The site on this bacterial DUF4440 domain-containing protein posed a mixed chemical problem. Its helices and loops placed acidic and basic side chains beside small nonpolar patches, so a binder had to cover the greasy surfaces without leaving buried charges unpaired.

Target sequence: MNSDHDILTALNRDYINSVQTCDVKRFDEILAPDFYCSNPDRSLVDRAGFLKQTARPIAIRNLKAEDVLIRIIGDAAIIHARTSYVMPDGSAGGGRYTDVWAKIGGQWLAVSAHVTR

Starting antibody Fv: VH: EVQLQESGPSLVKPSQTLSLTCSVTGDDIDVFINSWIRKFPGNKLEYMGYILNRDKTYYHPSLKSRISITRDTSKNQYYLQLNSVTTEDTATYYCASHIDLVWGAGTTVTVSS VL: DIVLTQSPATLSVTPGDSVSLSCRASQSVSYRLHWYQQKSHESPRLLIKYASILQSGIPSRFSGSGSGTDFTLSINSVETEDFGMYFCQQYNLDPSTFGGGTKLEIK

Here is the predicted structure of the unmutated complex.
């Protein structure tokens, strides 16, 4: 039996892998219906917009989440992490995200993401 | 606004291949989960399969041996091929977007000798 | 495959009546249940997405509720343009599946 922390750890890994691999199907499974993402360019996209954004080819390589902190507050969870990756020109890149998850009907779903770079 | 339109033959003979085209306007098909659905006489609906970005596909197990879904992003079209059709494949065929939950107008295909 | 059972199969009503249509799943589909209306010779029209979210442009007399295995589409004060077929679809597990439909007809 997996704890909520173990489940959220696996979901965070799926999230990051799905960004790197443009895995629209996996995001369609783990995003809540009312999901929003705050992008580094200050745009706010809804679930459909995020799925379409993710579907487009990604130029960065070796995307990783580091220093992952998962905070569980009742049926809500907040995941903080640093990202690192390799830019197309070979230089190092990175950022930070804060994602909010909610347990809805016994299933953890992403309800918000905020990405800075 | 995303719009989908099916095109292809309305009559196909048994044992032949049914080939349909879905033409998409209003957005790039590369950002969709692009699916085919059919409605049989008697109003039963069957989800046939989909094609994802990067051309990964899923097919309903009952159709897996004879179905193919492909796409051409330069024409903003995706396609259905159904091999070795029988009269039981007579149906109205729809293309649909999984993400936007939008359906095309449908095209009726009759399989008859 | 997840079986969606819709009931009743036919519902005969007078305009102005309020009705509820049922869709029951053979296993949990979480919130990933959509409701469509289809009139003769037309493509399906999305009414409710993700169990309870009213699609833009759909009259507010339509509403959806439920999660998991039991779902309801409600029409408050049926109008003459509402007669036709209604079906549910789940997108939680592959293959996506549809209910058998409920025919809403004039009494």
């Amino acid at each position: 039996m997996n704890s909520d922390h173990d489940i959220l750890t696996a979901l965070n890994r799926d999230y990051i892998n799905s960004v790197q691999t443009c895995d629209v199907k996996r995001f369609d499974e783990i995003l809540a219906p009312d999901f929003y993402c705050s992008n580094p360019d200050r745009s706010l996209v809804d679930r459909a917009g995020f799925l379409k954004q993710t579907a487009r080819p990604i130029a960065i390589r070796n995307l990783k989440a580091e220093d992952v902190l998962i905070r569980i507050i009742g049926d809500a969870a907040i995941i903080h992490a640093r990202t690192s990756y390799v830019m197309p020109d070979g230089s190092a890149g990175g950022g930070r995200y804060t994602d909010v998850w909610a347990k809805i009907g016994g299933q953890w779903l992403a309800v918000s993401a905020h990405v800075t770079r | 606004e995303v719009q989908l339109q099916e095109s292809g033959p309305s009559l196909v003979k048994p044992s032949q291949t049914l080939s349909l085209t879905c033409s998409v306007t209003g957005d790039d098909i590369d950002v969709f989960i692009n699916s085919w659905i059919r409605k049989f006489p008697g109003n039963k609906l069957e989800y046939m399969g989909y094609i994802l970005n990067r051309d990964k596909t899923y097919y309903h197990p009952s159709l897996k041996s004879r179905i193919s879904i492909t796409r051409d992003t330069s024409k903003n079209q995706y396609y259905l091929q159904l091999n070795s059709v029988t009269t039981e494949d007579t149906a109205t065929y729809y293309c649909a977007s999984h993400i936007d939950l939008v359906w095309g107008a449908g095209t009726t295909v009759t399989v008859s000798s | 495959d997840i079986v969606l059972t819709q009931s009743p199969a036919t519902l005969s009503v007078t305009p102005g009546d309020s009705v509820s249509l049922s869709c029951r799943a053979s296993q949990s589909v979480s919130y990933r249940l959509h409701w469509y209306q289809q009139k003769s010779h037309e493509s399906p029209r999305l009414l409710i997405k993700y169990a309870s979210i009213l699609q833009s442009g759909i009259p507010s007399r339509f509403s959806g509720s439920g999660s998991g295995t039991d779902f309801t589409l409600s029409i408050n004060s049926v109008e003459t343009e509402d007669f036709g077929m209604y079906f549910c679809q789940q997108y939680n597990l592959d293959p996506s599946t549809f209910g058998g439909g409920t025919k809403l007809e004039i009494k």

All structures were computed, and each change in binding reflects how a structure prediction model rated the variant's interface, not a measurement. HC and LC mark the antibody's heavy and light chains, each numbered sequentially.

## Variant 1

HC I33L + LC S52T changed an isoleucine that rested against target V24 and a serine with no stable target contact. The variant scored above the starting design, and both mutations were kept. Neither new residue held a steady contact, but HC D30 gained a salt bridge to target R56, so the benefit may have been indirect.

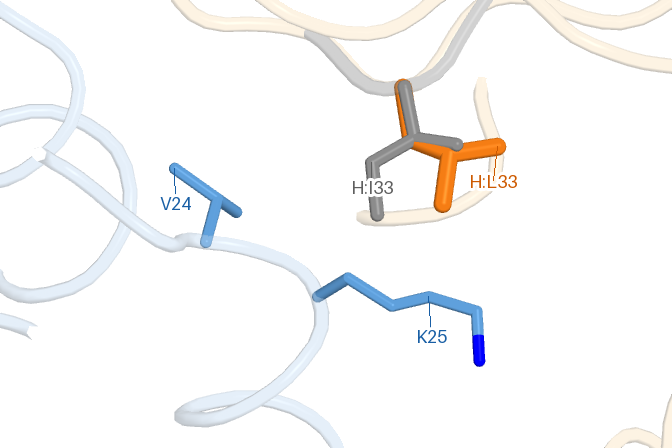
HC I33L near target V24 and K25, with the old side chain gray, the new one orange and target residues blue. Only one of the repeated predictions is pictured each time, with dashes for its possible hydrogen bonds; some don't hold up in repeat predictions, and the text doesn't count them.

## Variant 2

HC D27S+D100W replaced two aspartates that each formed a salt bridge with target K52. The predicted effect was strongly negative, and both were discarded. The antibody could not be placed reliably. Removing two partners of one lysine was a plausible cause, as was the tryptophan's bulk.

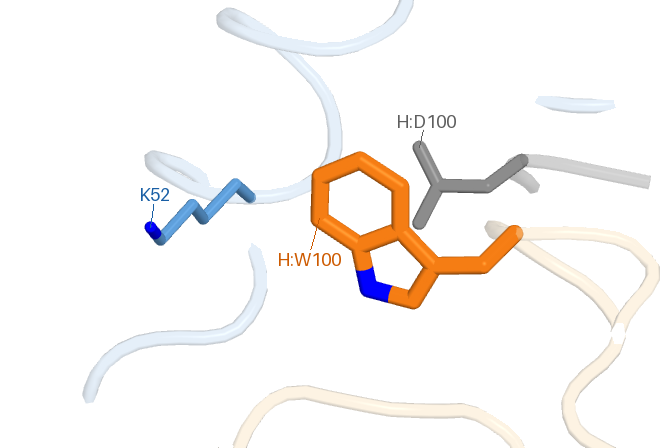
HC D100W beside target K52.

## Variant 3

In HC I29A+R54K + LC S30N, the isoleucine had no lasting contact, the arginine grazed target T21, C22 and P57, and the serine brushed target Q107. Together these mutations were expected to enhance affinity, and all were carried forward.

HC K54 hydrogen-bonded to the target T21 backbone, while the other two positions stayed peripheral. Elsewhere, HC D28 gained a salt bridge to target K52, and LC Y31 lost its bond to the target L31 backbone. The gains may have outweighed that loss.

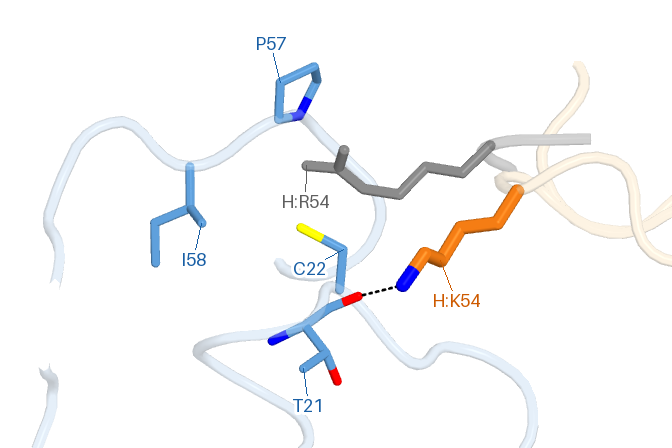
HC R54K near target T21, C22, P57 and I58.

## Variant 4

HC K54N alone replaced the lysine bonded to the target T21 backbone. It scored below the best design so far, so the lysine stayed. Asparagine made no steady contact, probably because it was too short to reach that backbone.

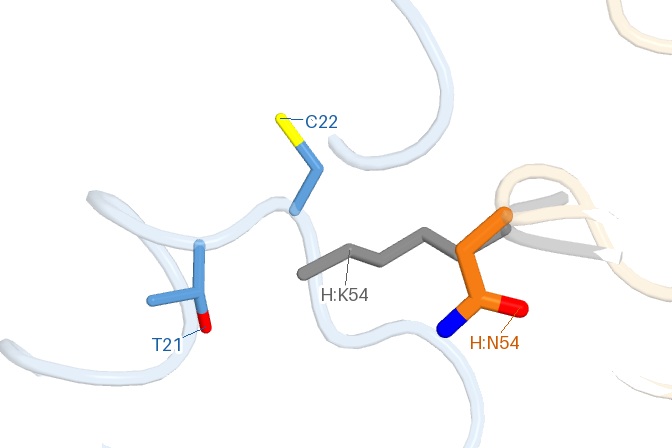
HC K54N beside target T21 and C22.

## Variant 5

HC I99E + LC R32D introduced two acids. The isoleucine had lain against target A48, L51 and K52, while the arginine, though close to target R47, had hydrogen-bonded to the backbone of target D28 and E29. The pair was expected to reduce affinity sharply and was dropped. No dependable binding arrangement emerged. Glutamate may have been costly to bury, and aspartate may have repelled the target's acids.

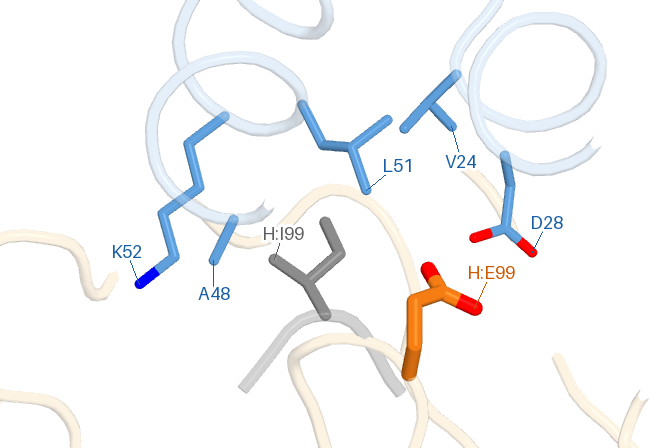
HC I99E, overlaid on the earlier design's pose, with target V24, D28, A48, L51 and K52.

## Variant 6

LC Y91K replaced a tyrosine that only skimmed target D28. The predicted effect was positive, making this the best design so far. The lysine found no steady partner, although LC R32 now leaned on target E29 and HC L52 lost its packing against target K25. Positive charge near target D28 and E29 may have helped, but the contacts gave no clear explanation.

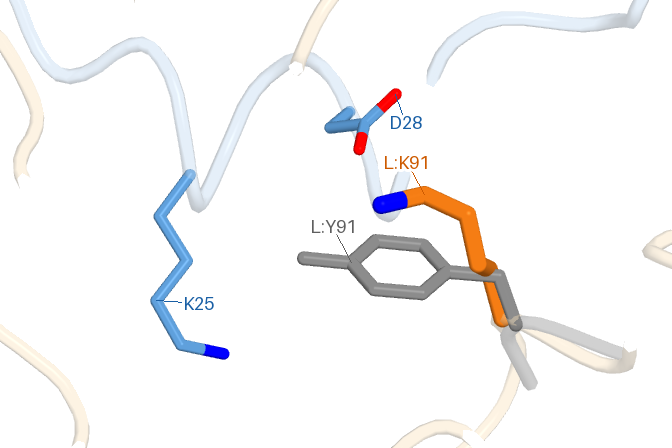
LC Y91K near target K25 and D28.

## Variant 7

HC I99W + LC Y50E+I53E altered two patches. HC I99 had covered target A48, L51 and K52. Both LC residues had touched target P33, with the tyrosine also packing against and hydrogen-bonding to target R47. The variant scored far below the best design so far and was set aside. Its placement was uncertain, perhaps because it combined added bulk at one patch with charges beside a nonpolar proline at the other.

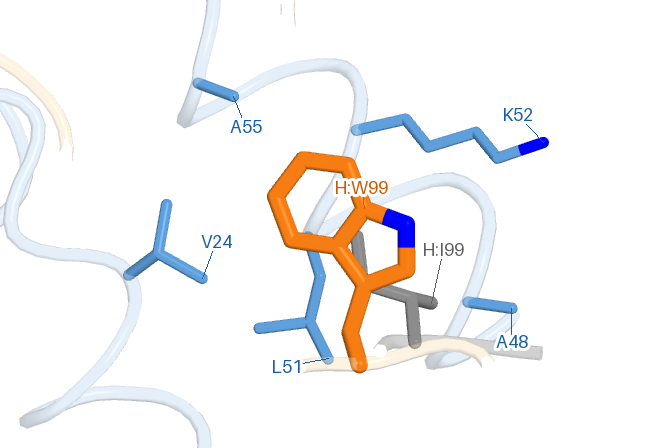
HC I99W among target V24, A48, L51, K52 and A55.

## Variant 8

HC L52I+D100G changed a leucine that brushed target K25 and an aspartate paired with target K52. A large reduction in affinity was predicted, and neither was kept. Isoleucine preserved the light touch, but glycine lost the salt bridge, and HC I99 slipped off target K52. Those losses probably outweighed a new bridge between LC D94 and target K25.

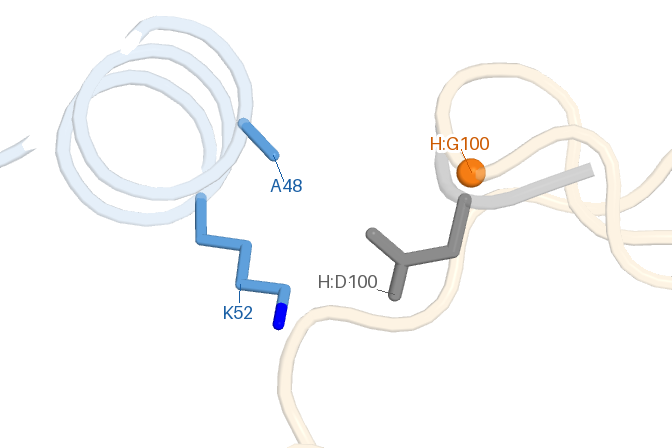
HC D100G near target A48 and K52.

## Variant 9

HC D30E+N53D + LC Y31F made three conservative-looking changes. The aspartate had paired with target R56, the asparagine had bonded to the target C22 backbone and touched target A55, and the tyrosine had rested on target P33. The predicted effect was strongly negative, and the set was dropped.

HC E30 kept its bridge, and HC K56 gained one to target D23. However, HC D53 lay against target V24 without the backbone bond, and LC F31 lost steady contact. Aspartate lacks asparagine's hydrogen-bond donor and phenylalanine lacks tyrosine's hydroxyl, so either loss could have mattered.

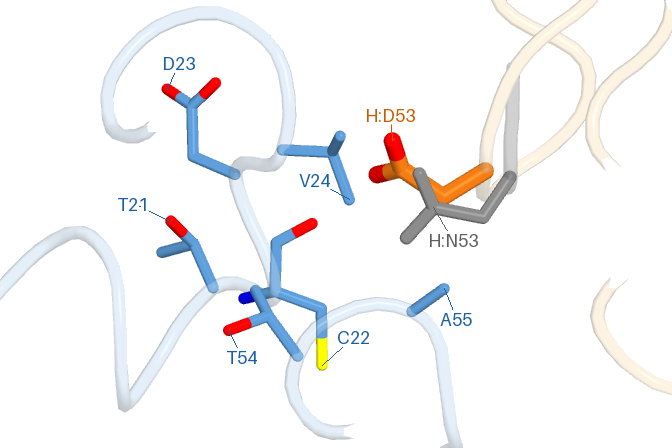
HC N53D among target T21, C22, D23, V24, T54 and A55.

## Variant 10

HC L52T + LC Y50T replaced the leucine grazing target K25 and the tyrosine spanning target P33 and R47. This scored far below the best design so far, which was retained. HC T52 still grazed its neighbor and LC T50 still touched target P33, but the hold on target R47 vanished. LC I53 also left target P33, and HC I99 left target K52. Threonine was probably too small to stand in for the ring.

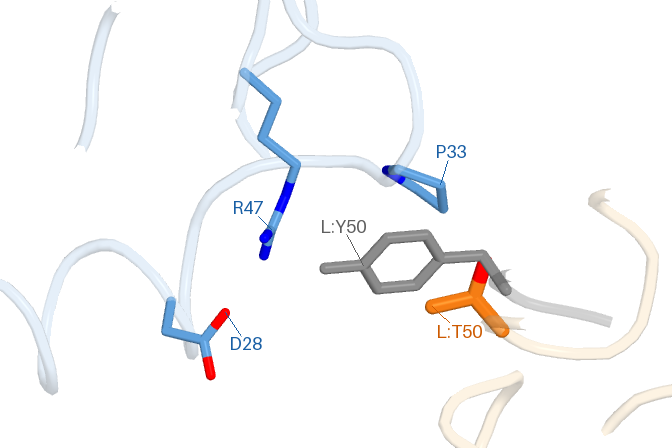
LC Y50T near target D28, P33 and R47.

## Variant 11

HC I99F + LC Y31M changed the isoleucine on target A48, L51 and K52 and the tyrosine on target P33. The mutations were expected to reduce affinity and were not kept. Phenylalanine met target V24, D28 and L51 instead, while methionine scarcely reached the proline. New contacts from HC N53 and LC D94 apparently could not make up for the altered packing.

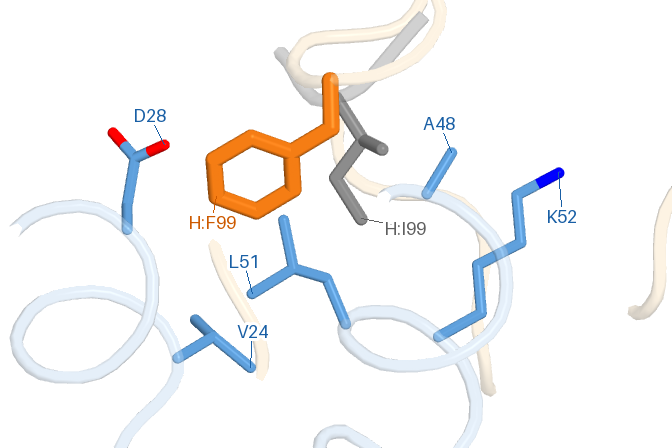
HC I99F among target V24, D28, A48, L51 and K52.

## Variant 12

LC Y31Q+Y50K replaced both tyrosines on target P33, the second of which also held target R47. The predicted effect was large and negative, so the tyrosines stayed. Glutamine only brushed the proline, while lysine kept that contact but brought a positive charge near target R47. Repulsion and poorer packing likely contributed, and LC R32 also lost its bond to the target D28 backbone.

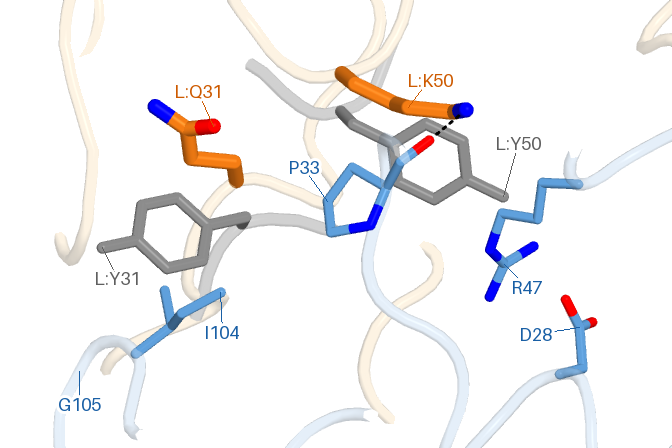
LC Y31Q+Y50K with target D28, P33, R47, I104 and G105.

## Variant 13

HC L52I+K56S + LC Y50F changed two residues that lightly touched target K25, the lysine also brushing target D23, and the tyrosine on target P33 and R47. The variant scored about level with the best design so far and was not adopted. HC I52 remained marginal and HC S56 had no steady contact. LC F50 lost the hydrogen bond but still packed against both partners, suggesting that the ring mattered more than its hydroxyl.

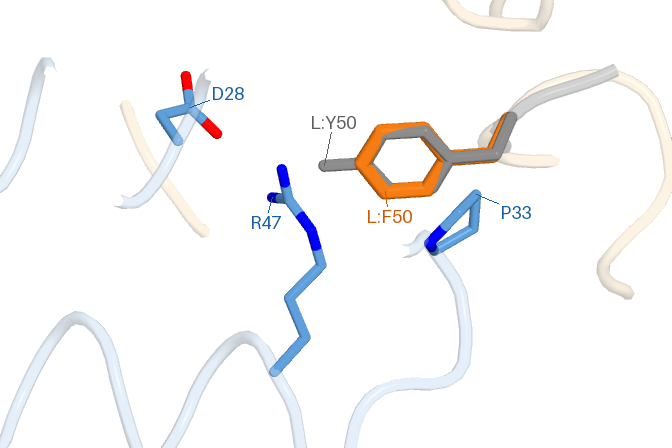
LC Y50F near target D28, P33 and R47.

## Variant 14

HC D30E+K54N+H98W replaced the aspartate paired with target R56, the lysine on target T21 and C22, and a histidine grazing target D28. Predicted affinity hardly changed, and none was carried forward. Glutamate kept the bridge, asparagine lost contact, and tryptophan spread across target V24, K25 and D28. Since HC K54N alone had been unfavorable, the new packing may have compensated, though HC D30E could also have contributed.

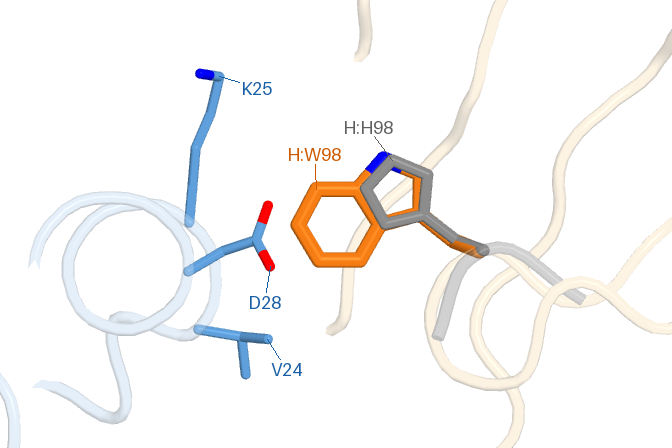
HC H98W beside target V24, K25 and D28.

## Variant 15

HC I99W, now alone, enlarged the residue seated on target A48, L51 and K52. It scored far below the best design so far and was rejected. Tryptophan added target V24 and D28 but gave up target K52. Although other contacts formed nearby, HC L33 lost the packing it had by then made with target V24, and LC R32 released target E29. The large ring probably disturbed the surrounding fit.

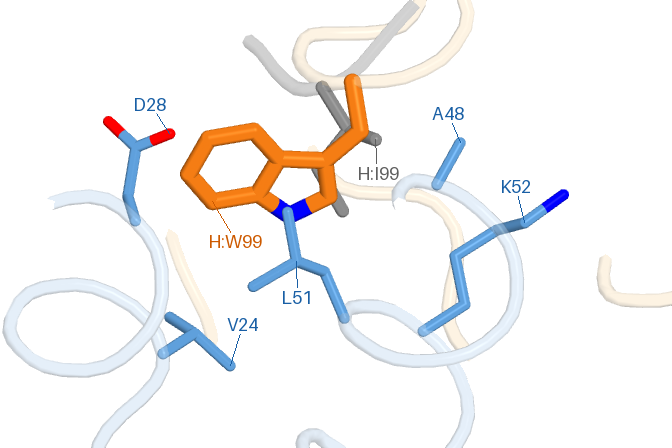
HC I99W among target V24, D28, A48, L51 and K52.

## Variant 16

HC V31L+N53L + LC Y31F changed the valine against target K52, A55 and R56, the asparagine on target C22 and A55, and the tyrosine on target P33. The combination was expected to reduce affinity greatly and was discarded. With no trustworthy arrangement to inspect, the cause remained open. As in variant 9, both the asparagine's amide and the tyrosine's hydroxyl had been removed.

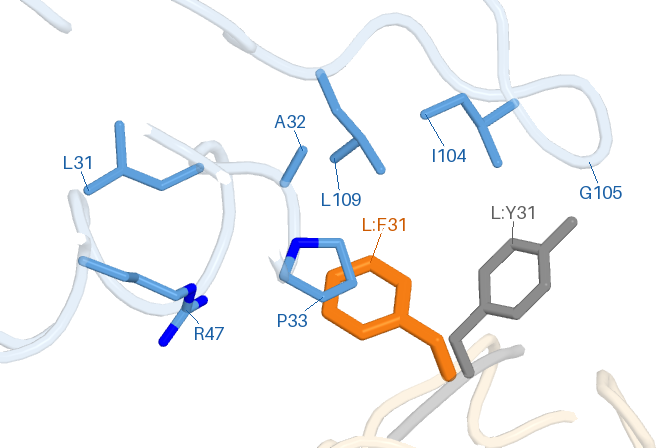
LC Y31F with nearby target residues including L31, P33, R47 and L109.

## Variant 17

HC D28N neutralized an aspartate that lay against target K52 and formed salt bridges with target K52 and R56. The predicted effect was roughly neutral, and the aspartate stayed. Asparagine kept the packing and hydrogen-bonded to target R56, suggesting that a polar group sufficed while other acids remained nearby.

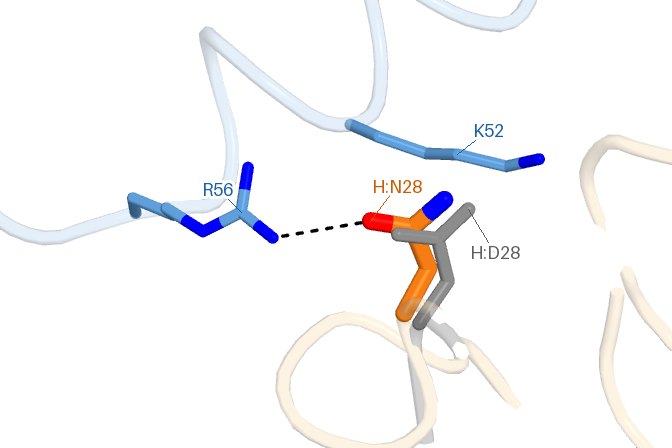
HC D28N beside target K52 and R56.

## What the predictions favored

The overall best was variant 6, which scored far above the start and carried HC I29A+I33L+R54K + LC S30N+S52T+Y91K.

Final sequence: VH: EVQLQESGPSLVKPSQTLSLTCSVTGDDADVFLNSWIRKFPGNKLEYMGYILNKDKTYYHPSLKSRISITRDTSKNQYYLQLNSVTTEDTATYYCASHIDLVWGAGTTVTVSS VL: DIVLTQSPATLSVTPGDSVSLSCRASQSVNYRLHWYQQKSHESPRLLIKYATILQSGIPSRFSGSGSGTDFTLSINSVETEDFGMYFCQQKNLDPSTFGGGTKLEIK

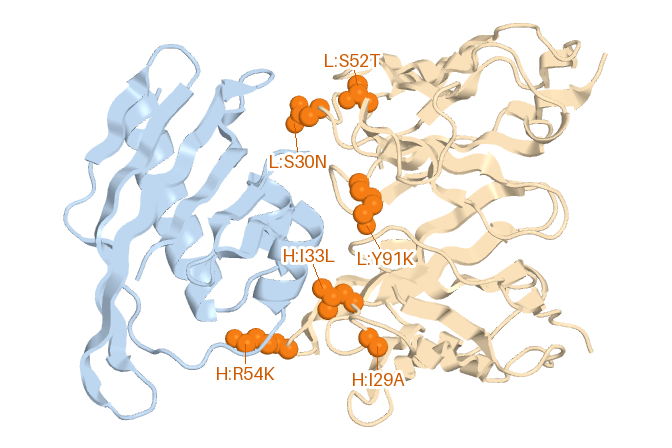
The final complex, with the target pale blue, the binder pale orange and side chains that differ from the start as orange spheres.

The predictions favored acids facing target K52 and R56, supplied by HC D100, D30 and D28, although the last could be asparagine. They preferred compact isoleucine at HC position 99 against target A48 and L51. Along the backbone of target T21 and C22, they favored hydrogen-bond donors: lysine at HC position 54 and probably asparagine at HC position 53.

On the light chain, they favored an aromatic ring at position 50 against target P33 and R47, with LC Y31 and I53 also covering the proline and LC R32 holding the backbone of target D28 and E29. These preferences were inferred from combined mutations, whereas LC K91 helped on its own, for unclear reasons.

The clearest changes to avoid were tryptophan at HC position 99 and, on its own, asparagine at HC position 54. The combined variants also argued against removing the acid at HC position 100, putting charges on the nonpolar patches, and placing a lysine beside target R47.